# Reading a Helical Surface: Edits to a Minibinder for a FlxA-like Protein

The surface to be covered is a helical face of a FlxA-like protein from Comamonadaceae, where greasy side chains sit among lysines and glutamines. The binder is a 79-residue minibinder that lays two helices against it.

Target sequence: MQVSLSSSTGSAVSSTAASDIAKLQKQLMSLVDELKSVATSDMDAKAKKEKVKLLQAQIQMVQAQISAIQRARQQAQQEVQSRKAEAASAQRRATERQTASPGSQLDTFA

Starting binder sequence: SVEELIRYIDGMALAMVVLAELDGPSAFSVEDVRRQIRRNIDFAREQFPLSPEEEERFRREARRIIRKYERIIRRLADD

Computed backbone of the complex, before any changes:
Amino acid sequence: MQVSLSSSTGSAVSSTAASDIAKLQKQLMSLVDELKSVATSDMDAKAKKEKVKLLQAQIQMVQAQISAIQRARQQAQQEVQSRKAEAASAQRRATERQTASPGSQLDTFA
Amino acid sequence: SVEELIRYIDGMALAMVVLAELDGPSAFSVEDVRRQIRRNIDFAREQFPLSPEEEERFRREARRIIRKYERIIRRLADD
């Protein structure tokens, strides 16, 4: 049985955040690839230093953006987990009240 | 993928070593470079869920990268 309420809300937030993270990760890898290319080039030392520093600053900004989105995802996931724990706790209490059904392996209210 | 994560941490470490080489020994601390490499490894690990096999490979490769660039950065600090 599908948990459509949680799945719907979590899926929408997760899908948007996952798409944003994937774009940023691709951008991050592109920046890292360029950084490696500059670092191993025969470019003038002053120009190399300036370009490496610029790319590192851009990478740090992208890292911070990814971390911020991941933090928001974790908070949303924790809210879903709390709701699941509350639902599971309520289901367990209902099962204890209905302990007269030992043959049932699942909640009789299902 | 694990391969992308390893490329990421290797590239970041290489760039830090190149900057250290270009800036000279007074511009960096071996411990600061080590800590930054570790932060980049931690960041990379957080990007993807890994299977136990993939996690073992990542940790092995990350340790190898730390040893490789730490050896280089220590040499640069010594002149």

On the target, Leu28, Met29, Val32, Leu35, Ile59 and Ile66 offer oily contact, Lys36, Lys48, Lys49 and Lys53 bring positive charge, and Gln25, Gln56, Gln63 and Gln70 can hydrogen-bond. The binder's helix 1 covers much of this face, while helix 2 and the loop after it reach the Gln63 to Gln70 stretch. The starting design is the first baseline; a candidate replaces it only if it is predicted to be better. None of this has been tested at the bench: structures and outcomes alike are computed, not measured.

## Tyr8Phe and Gln47Ser

Problem: Tyr8, on the binder's helix 1, loses its hydroxyl, and Gln47, on helix 2, shrinks to serine. Do these trims matter?

Solution: The pair is predicted to be neutral, so the baseline stays. Tyr8 packs against target Leu28, Met29 and Val32 and hydrogen-bonds to Gln63; Phe8 keeps the packing and rests on Gln63 instead. Gln47 gives up side-chain hydrogen bonds to Gln25 and Gln70, though the backbone of Ser47 still bonds to Gln70. The retained aromatic ring may explain part of the tolerance.

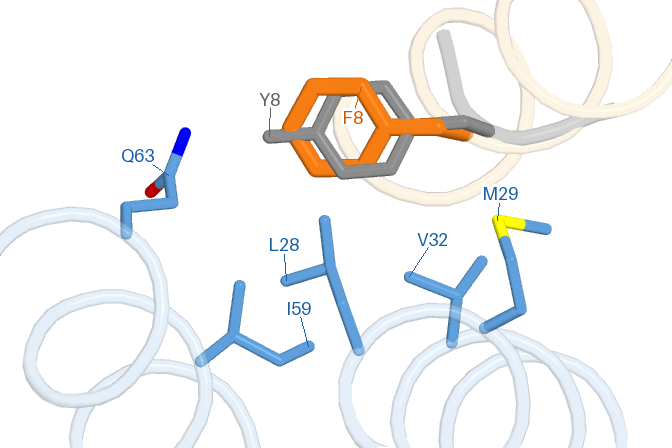
Close-up of Tyr8Phe, with the old side chain gray, the new one orange, and target residues Leu28, Met29, Val32, Ile59 and Gln63 blue. Throughout, dashed lines are the polar contacts of just the one model drawn; the discussion ignores those that don't recur across predictions.

## Ala15Ser and Phe43Ile

Problem: On helix 1, Ala15 gains a small polar group; on helix 2, Phe43 swaps its ring for a smaller aliphatic chain. What is the net effect?

Solution: No real change in affinity is predicted, and the baseline is kept. Ser15 still touches target Leu35 and adds packing and a hydrogen bond to Gln56. Phe43 had covered Leu28, Gln63 and Ile66, whereas Ile43 makes no steady contact. The gain at one site may offset the loss at the other, but the paired test cannot show it.

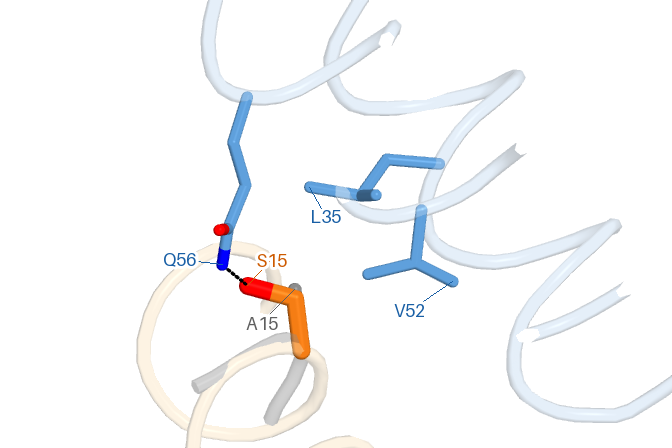
Close-up of Ala15Ser near target residues Leu35, Val52 and Gln56.

## Arg7Phe and Glu46Pro

Problem: Arg7, on helix 1, trades its positive charge for an aromatic ring, while Glu46, on helix 2, becomes proline. Can the interface absorb both?

Solution: It apparently can: the candidate is predicted to be neutral and is not carried forward. Arg7 packs on target Met29 and pairs with Asp33, with Lys36 uncomfortably close. Phe7 loses the salt bridge but packs on Val32, Asp33 and Lys36. Residue 46 lies at the margin near Gln70 in either form. New packing, and relief from the nearby like charge, plausibly compensate for the lost ion pair.

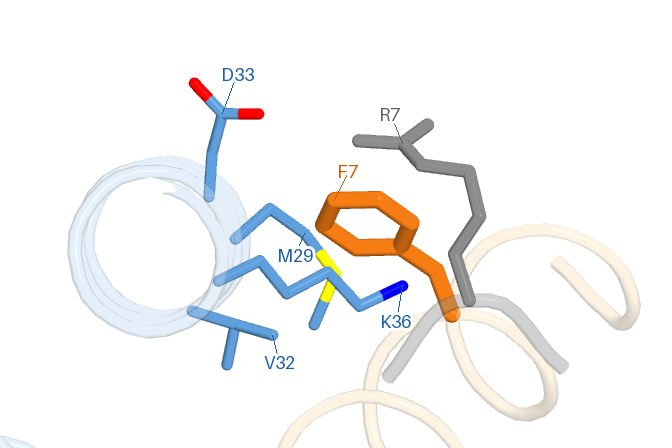
Close-up of Arg7Phe beside target residues Met29, Val32, Asp33 and Lys36.

## Leu19Phe and Gln47Glu

Problem: Leu19, on helix 1, becomes a bulkier phenylalanine, and Gln47, on helix 2, takes on a negative charge. Is either change welcome?

Solution: Together they are expected to make a far weaker binder, so the baseline holds. In it, Leu19 packs on target Lys49, Val52 and Lys53, and Gln47 bonds to Gln25 and Gln70. The model does not settle on a reliable bound arrangement for the edited design, so there are no new contacts to interpret, and blame cannot be assigned to either edit.

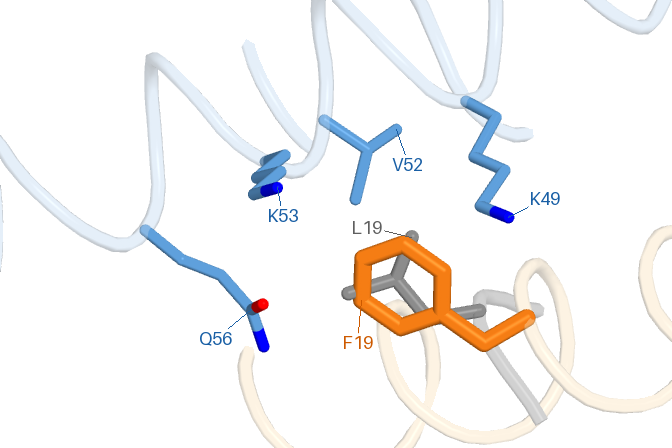
Close-up of Leu19Phe around target residues Lys49, Val52, Lys53 and Gln56.

## Gln47Asn

Problem: Gln47 keeps its amide but loses one carbon of reach. Does the shorter side chain cost anything?

Solution: Predicted affinity barely moves, and the baseline is unchanged. Gln47 hydrogen-bonds to target Gln25 and Gln70; Asn47 instead packs on Ile66 and Gln70, with a hydrogen bond from its backbone to Gln70. One modest set of contacts seems to replace another.

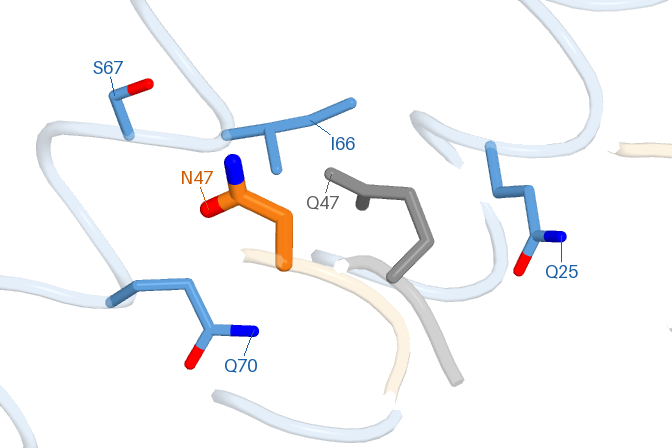
Close-up of Gln47Asn with target residues Gln25, Ile66, Ser67 and Gln70.

## Asp23Glu

Problem: Asp23 sits toward the end of helix 1, facing lysines. Glutamate has the same charge on a longer side chain. Does the extra length help?

Solution: This candidate is predicted to be beneficial and becomes the new baseline. Asp23 forms a salt bridge with target Lys49. Glu23 packs along Lys49 and forms its salt bridge with Lys53. The longer acid probably suits this lysine-rich patch because it can touch one lysine while pairing with another.

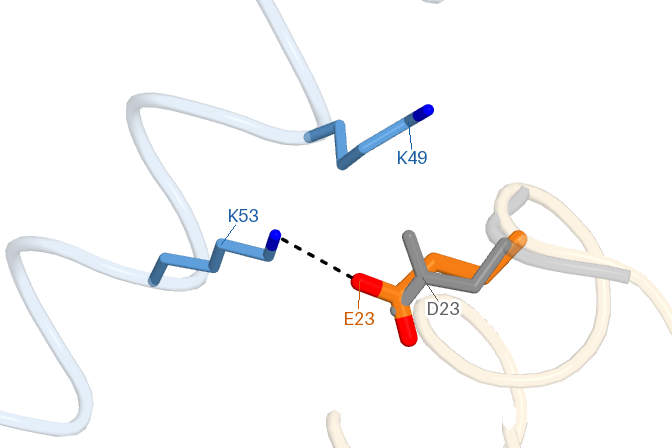
Close-up of Asp23Glu facing target residues Lys49 and Lys53.

## Phe43Trp and Gln47Asn

Problem: On helix 2, Phe43 grows into tryptophan, which also carries a polar ring nitrogen, and Gln47 again becomes asparagine. Does the new baseline gain from the pair?

Solution: Yes, a stronger binder is expected, and both edits are carried forward. Trp43 keeps the packing of Phe43 on target Leu28, Gln63 and Ile66 and adds a hydrogen bond to Ser67. Asn47 packs on Ile66 and Gln70, with its backbone bonded to Gln70. Trp43's added polar contact is a likely contributor, but the paired edit leaves the credit shared.

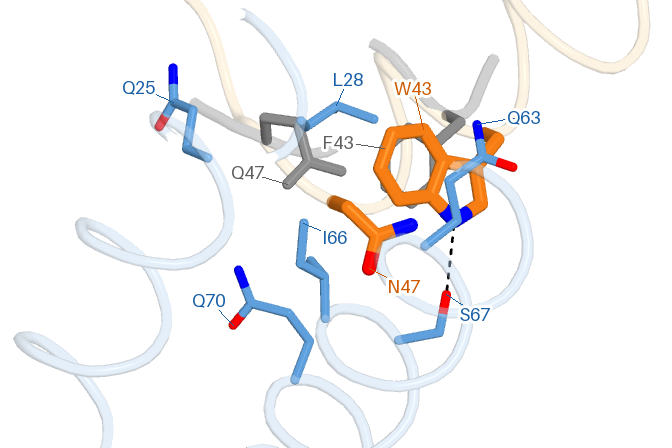
Close-up of Phe43Trp and Gln47Asn with target residues Gln25, Leu28, Gln63, Ile66, Ser67 and Gln70.

## Glu23Pro

Problem: Glu23 becomes proline, which has no charge and fits poorly within a helix. Can the end of helix 1 accept it?

Solution: The edit is predicted to be strongly deleterious, and the baseline keeps Glu23. Its packing on target Lys49 and salt bridge with Lys53 give way to a marginal touch on Lys49, and neighboring Leu19 loses its hold on Lys53. Losing the negative charge beside these lysines is a probable cause, perhaps compounded by strain in the helix.

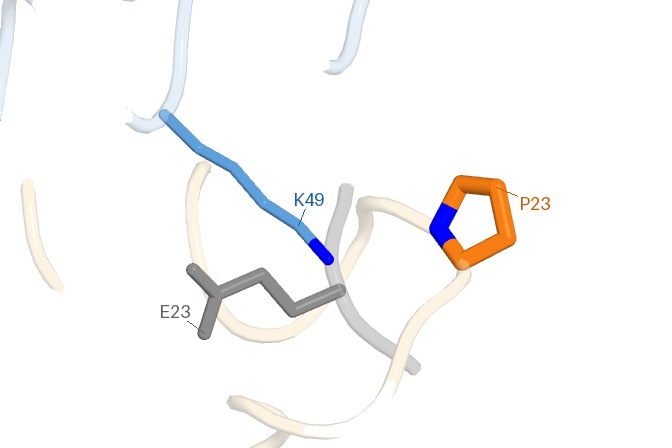
Close-up of Glu23Pro, the old binder laid onto the new pose, with target residue Lys49.

## Trp43Phe

Problem: Position 43 returns to phenylalanine while Asn47 stays. What does the tryptophan contribute by itself?

Solution: Predicted affinity falls, so the baseline retains Trp43. Phe43 still packs on target Leu28, Gln63 and Ile66 but lacks the hydrogen bond to Ser67. Some contacts elsewhere also shift, including the loss of Glu4's bond to Gln25. With only one residue changed, this supports a real contribution from tryptophan in this setting, plausibly through its size and polar group.

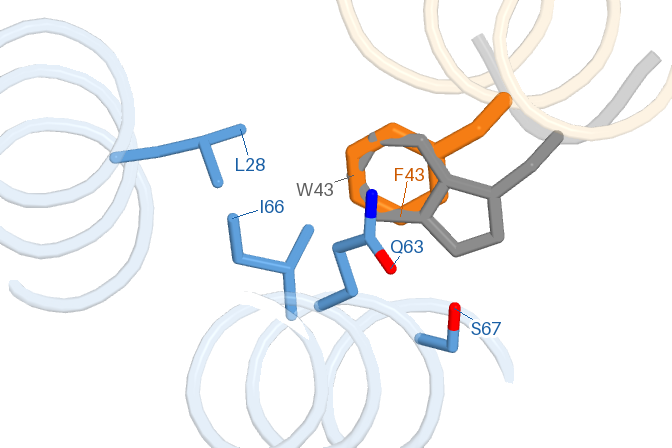
Close-up of Trp43Phe with target residues Leu28, Gln63, Ile66 and Ser67.

## Tyr8Asn and Trp43Tyr

Problem: On helix 1, Tyr8 becomes a small polar asparagine; on helix 2, Trp43 becomes the smaller aromatic tyrosine. Will polarity make up for lost surface?

Solution: A weaker binder is expected, and the baseline stands. Tyr8 packs on target Leu28, Met29 and Gln63, but Asn8 packs only on Val32, though it still hydrogen-bonds to Gln63. Tyr43 keeps only the packing on Gln63, losing Leu28, Ile66 and the bond to Ser67. Reduced nonpolar contact fits the result, with the two shares unresolved.

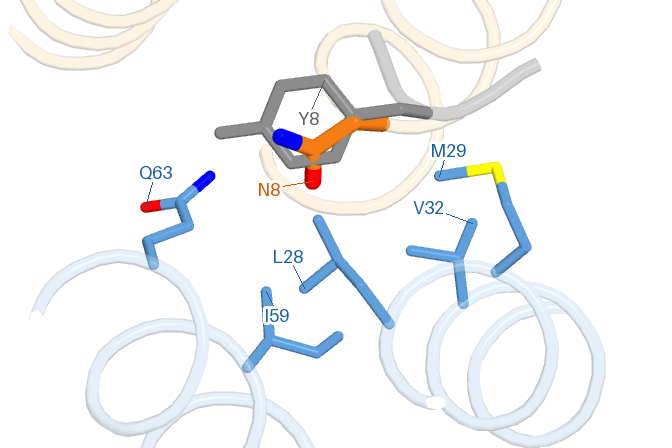
Close-up of Tyr8Asn near target residues Leu28, Met29, Val32, Ile59 and Gln63.

## Ser1Phe and Arg7Ala

Problem: Ser1, in the loop before helix 1, becomes a large aromatic, while Arg7, on the helix, is cut back to alanine. Can a contact at the end cover for a loss further in?

Solution: The candidate is predicted to bind far more weakly, and the baseline is retained. Phe1 does gain packing on target Gln25. Ala7, however, gives up Arg7's packing on Met29 and its salt bridge with Asp33, leaving a backbone hydrogen bond to Lys36. The loss of side-chain contact at position 7 is the likelier problem, although the edits are not separated.

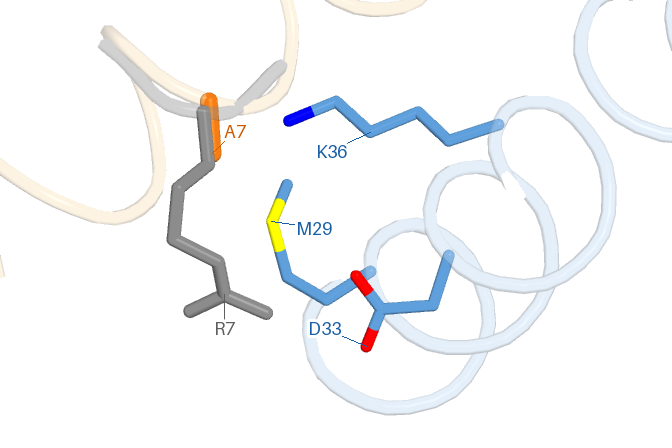
Close-up of Arg7Ala by target residues Met29, Asp33 and Lys36.

## Leu14Ile and Leu19Phe

Problem: Two leucines on helix 1 change shape: Leu14 to its branched isomer, Leu19 to an aromatic. Are all greasy side chains equivalent here?

Solution: Not by this prediction: the pair is deleterious, and the baseline remains. Ile14 packs on target Lys36 just as Leu14 does. Phe19 keeps Lys53 but loses Lys49 and Val52, and Glu23's salt bridge with Lys53 disappears too. Phenylalanine's different shape may fit this patch less well, though Leu14Ile cannot be cleared.

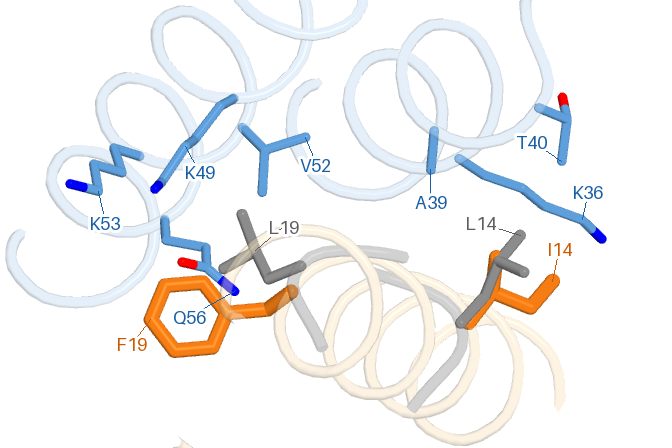
Close-up of Leu19Phe and Leu14Ile with target residues Lys36, Ala39, Thr40, Lys49, Val52, Lys53 and Gln56.

## Val18Phe

Problem: Val18, midway along helix 1, becomes a much larger phenylalanine. Does more surface mean more binding?

Solution: The candidate is expected to be a weaker binder, so Val18 stays in the baseline. Yet Phe18 touches more of the target: Lys48 and Val52 as well as Ala39. Leu22 loses its packing on Lys48 in exchange. The contact list alone does not explain the drop; a cost of fitting the bulky ring is one possibility.

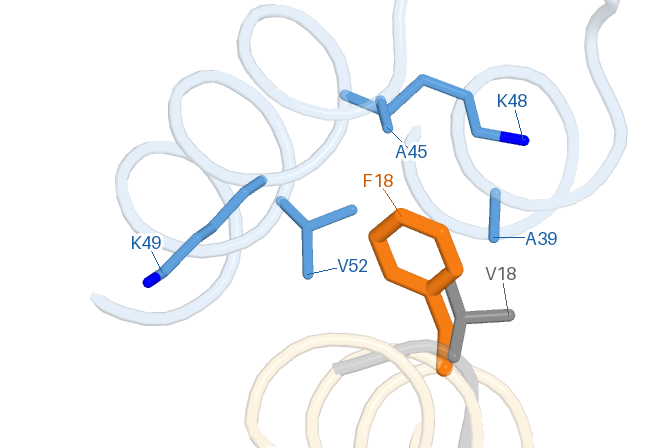
Close-up of Val18Phe with target residues Ala39, Ala45, Lys48, Lys49 and Val52.

## Glu4Met and Tyr8Phe

Problem: Near the start of helix 1, Glu4 swaps its charge for a flexible nonpolar chain, and Tyr8 again loses its hydroxyl. Does a greasier pair suit this end?

Solution: Predicted affinity rises, and both edits enter the new baseline. Glu4 hydrogen-bonds to target Gln25 and packs on Met29; Met4 packs on both. Phe8 covers Leu28, Val32 and Gln63, giving up Tyr8's contact with Met29 and its bond to Gln63, while Asn40 now bonds to Gln63. The nonpolar character of the pair matches the oily surface, but neither edit can claim the gain alone.

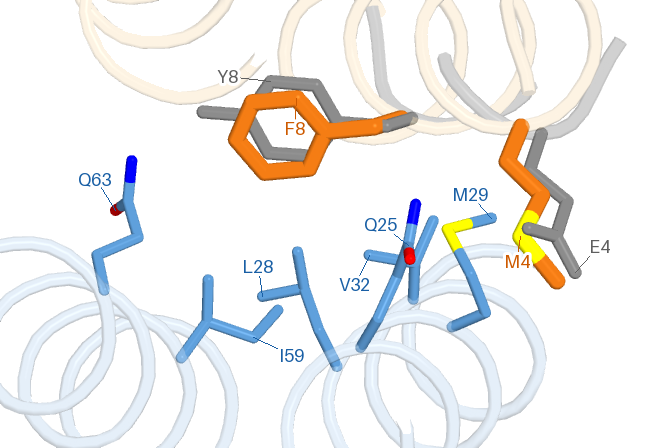
Close-up of Tyr8Phe and Glu4Met with target residues Gln25, Leu28, Met29, Val32, Ile59 and Gln63.

## Gly11Ala

Problem: Gly11, on helix 1, gains a single methyl group. Is there anything for it to do?

Solution: The edit is predicted to be neutral and is not adopted. Gly11 only grazes target Val32, Leu35 and Lys36, and Ala11 is equally peripheral, near Val32 and Leu35. Ala15 picks up packing on Gln56. So small a change at so light a contact plausibly has little effect.

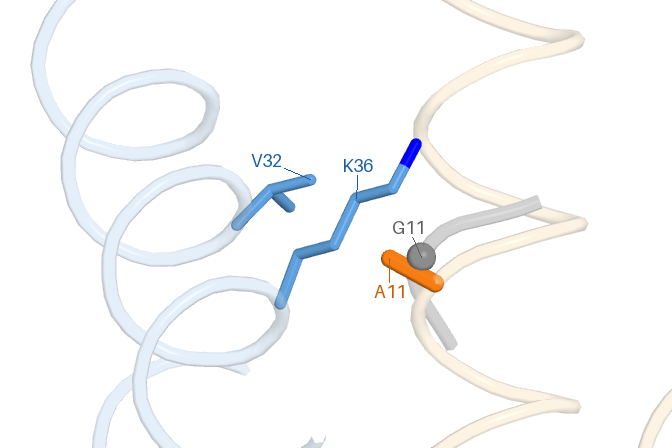
Close-up of Gly11Ala near target residues Val32 and Lys36.

## Val18Thr

Problem: Val18 becomes threonine, similar in size but more polar. Does position 18 object?

Solution: It seems indifferent; no meaningful change is predicted, and the baseline keeps valine. Both side chains pack on target Ala39. Their similar size offers a simple reason for the similar outcome.

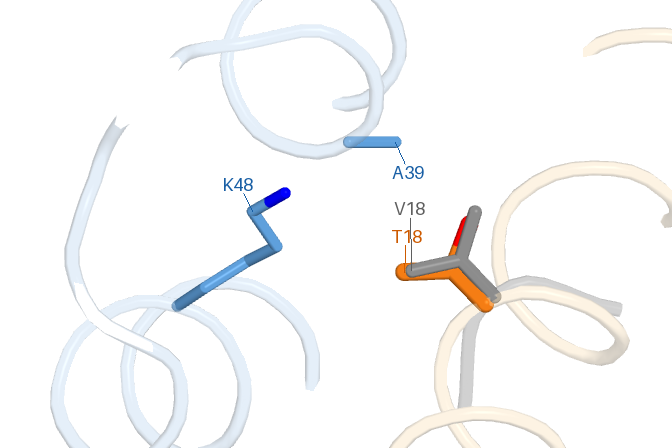
Close-up of Val18Thr beside target residues Ala39 and Lys48.

## Met16Phe

Problem: Met16, on helix 1, becomes a rigid aromatic. Can the ring find a use?

Solution: Predicted affinity holds steady, and the baseline is unchanged. Before and after, residue 16 has only a fringe contact with target Gln56. Asn47 gains a hydrogen bond to Ser67, without a visible benefit. The site probably lies too far out for this swap to count.

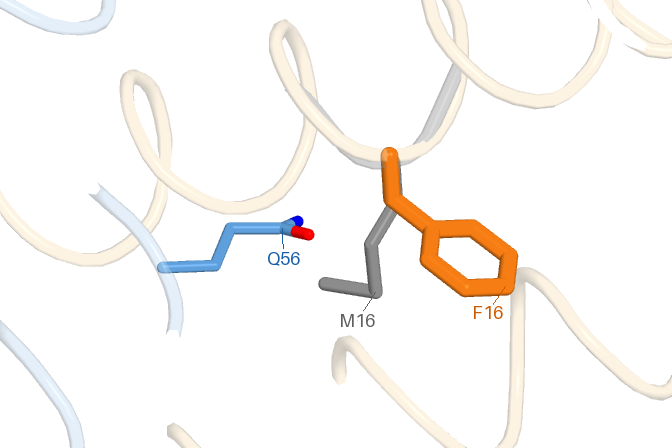
Close-up of Met16Phe near target residue Gln56.

## Gly11Ala and Gln36Tyr

Problem: Gly11Ala returns, now with Gln36, on helix 2, changed to tyrosine. Does a new aromatic add a useful anchor?

Solution: The pair is predicted to be neutral, leaving the baseline as it was. Ala11 again makes only slight contact with target Val32 and Leu35. Gln36 had no steady partner, while Tyr36 hydrogen-bonds to Gln56. That extra bond brings no predicted gain, and the contacts do not say why.

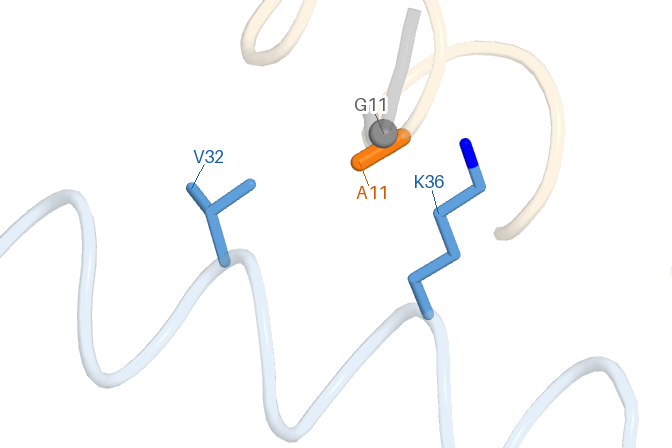
Close-up of Gly11Ala, paired here with Gln36Tyr, near target residues Val32 and Lys36.

## The final design

The overall best is the baseline carrying Glu4Met, Tyr8Phe, Asp23Glu, Phe43Trp and Gln47Asn. It is predicted to be a far stronger binder than the starting design.

Final binder sequence: SVEMLIRFIDGMALAMVVLAELEGPSAFSVEDVRRQIRRNIDWARENFPLSPEEEERFRREARRIIRKYERIIRRLADD

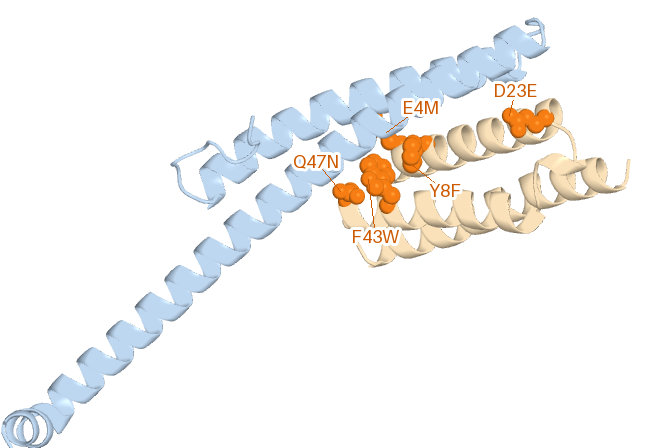
The whole final complex, with the target pale blue, the binder pale orange, and side chains that differ from the start shown as orange spheres.

## What this target wants from a binder

The predictions favor a mostly nonpolar helix 1 with charge placed where the target can answer it. Near its start, methionine at 4 and phenylalanine at 8 work well as a pair over target Gln25, Leu28, Val32 and Gln63. Asparagine at 8 appears in a weaker candidate, though alongside another edit. Position 7 seems to need a substantial side chain: arginine serves, phenylalanine is tolerated in a paired test, and alanine is suspect.

Further along, position 18 favors a compact side chain, valine or threonine, over phenylalanine. Leucine at 19 is the safer choice, since phenylalanine occurs in two weakened pairs but is never tested alone. Position 23 calls for a negative charge facing Lys49 and Lys53, with glutamate preferred to aspartate and proline best avoided.

On helix 2, tryptophan at 43 is the best supported choice, covering Leu28, Gln63 and Ile66 while bonding to Ser67. Position 47 is more forgiving: asparagine alone matches glutamine, while glutamate remains unresolved. Positions 11 and 16 offer little leverage in the edits tried. The broader lesson is to match shape and charge to each patch, because extra contacts, as with phenylalanine at 18, do not guarantee stronger predicted binding.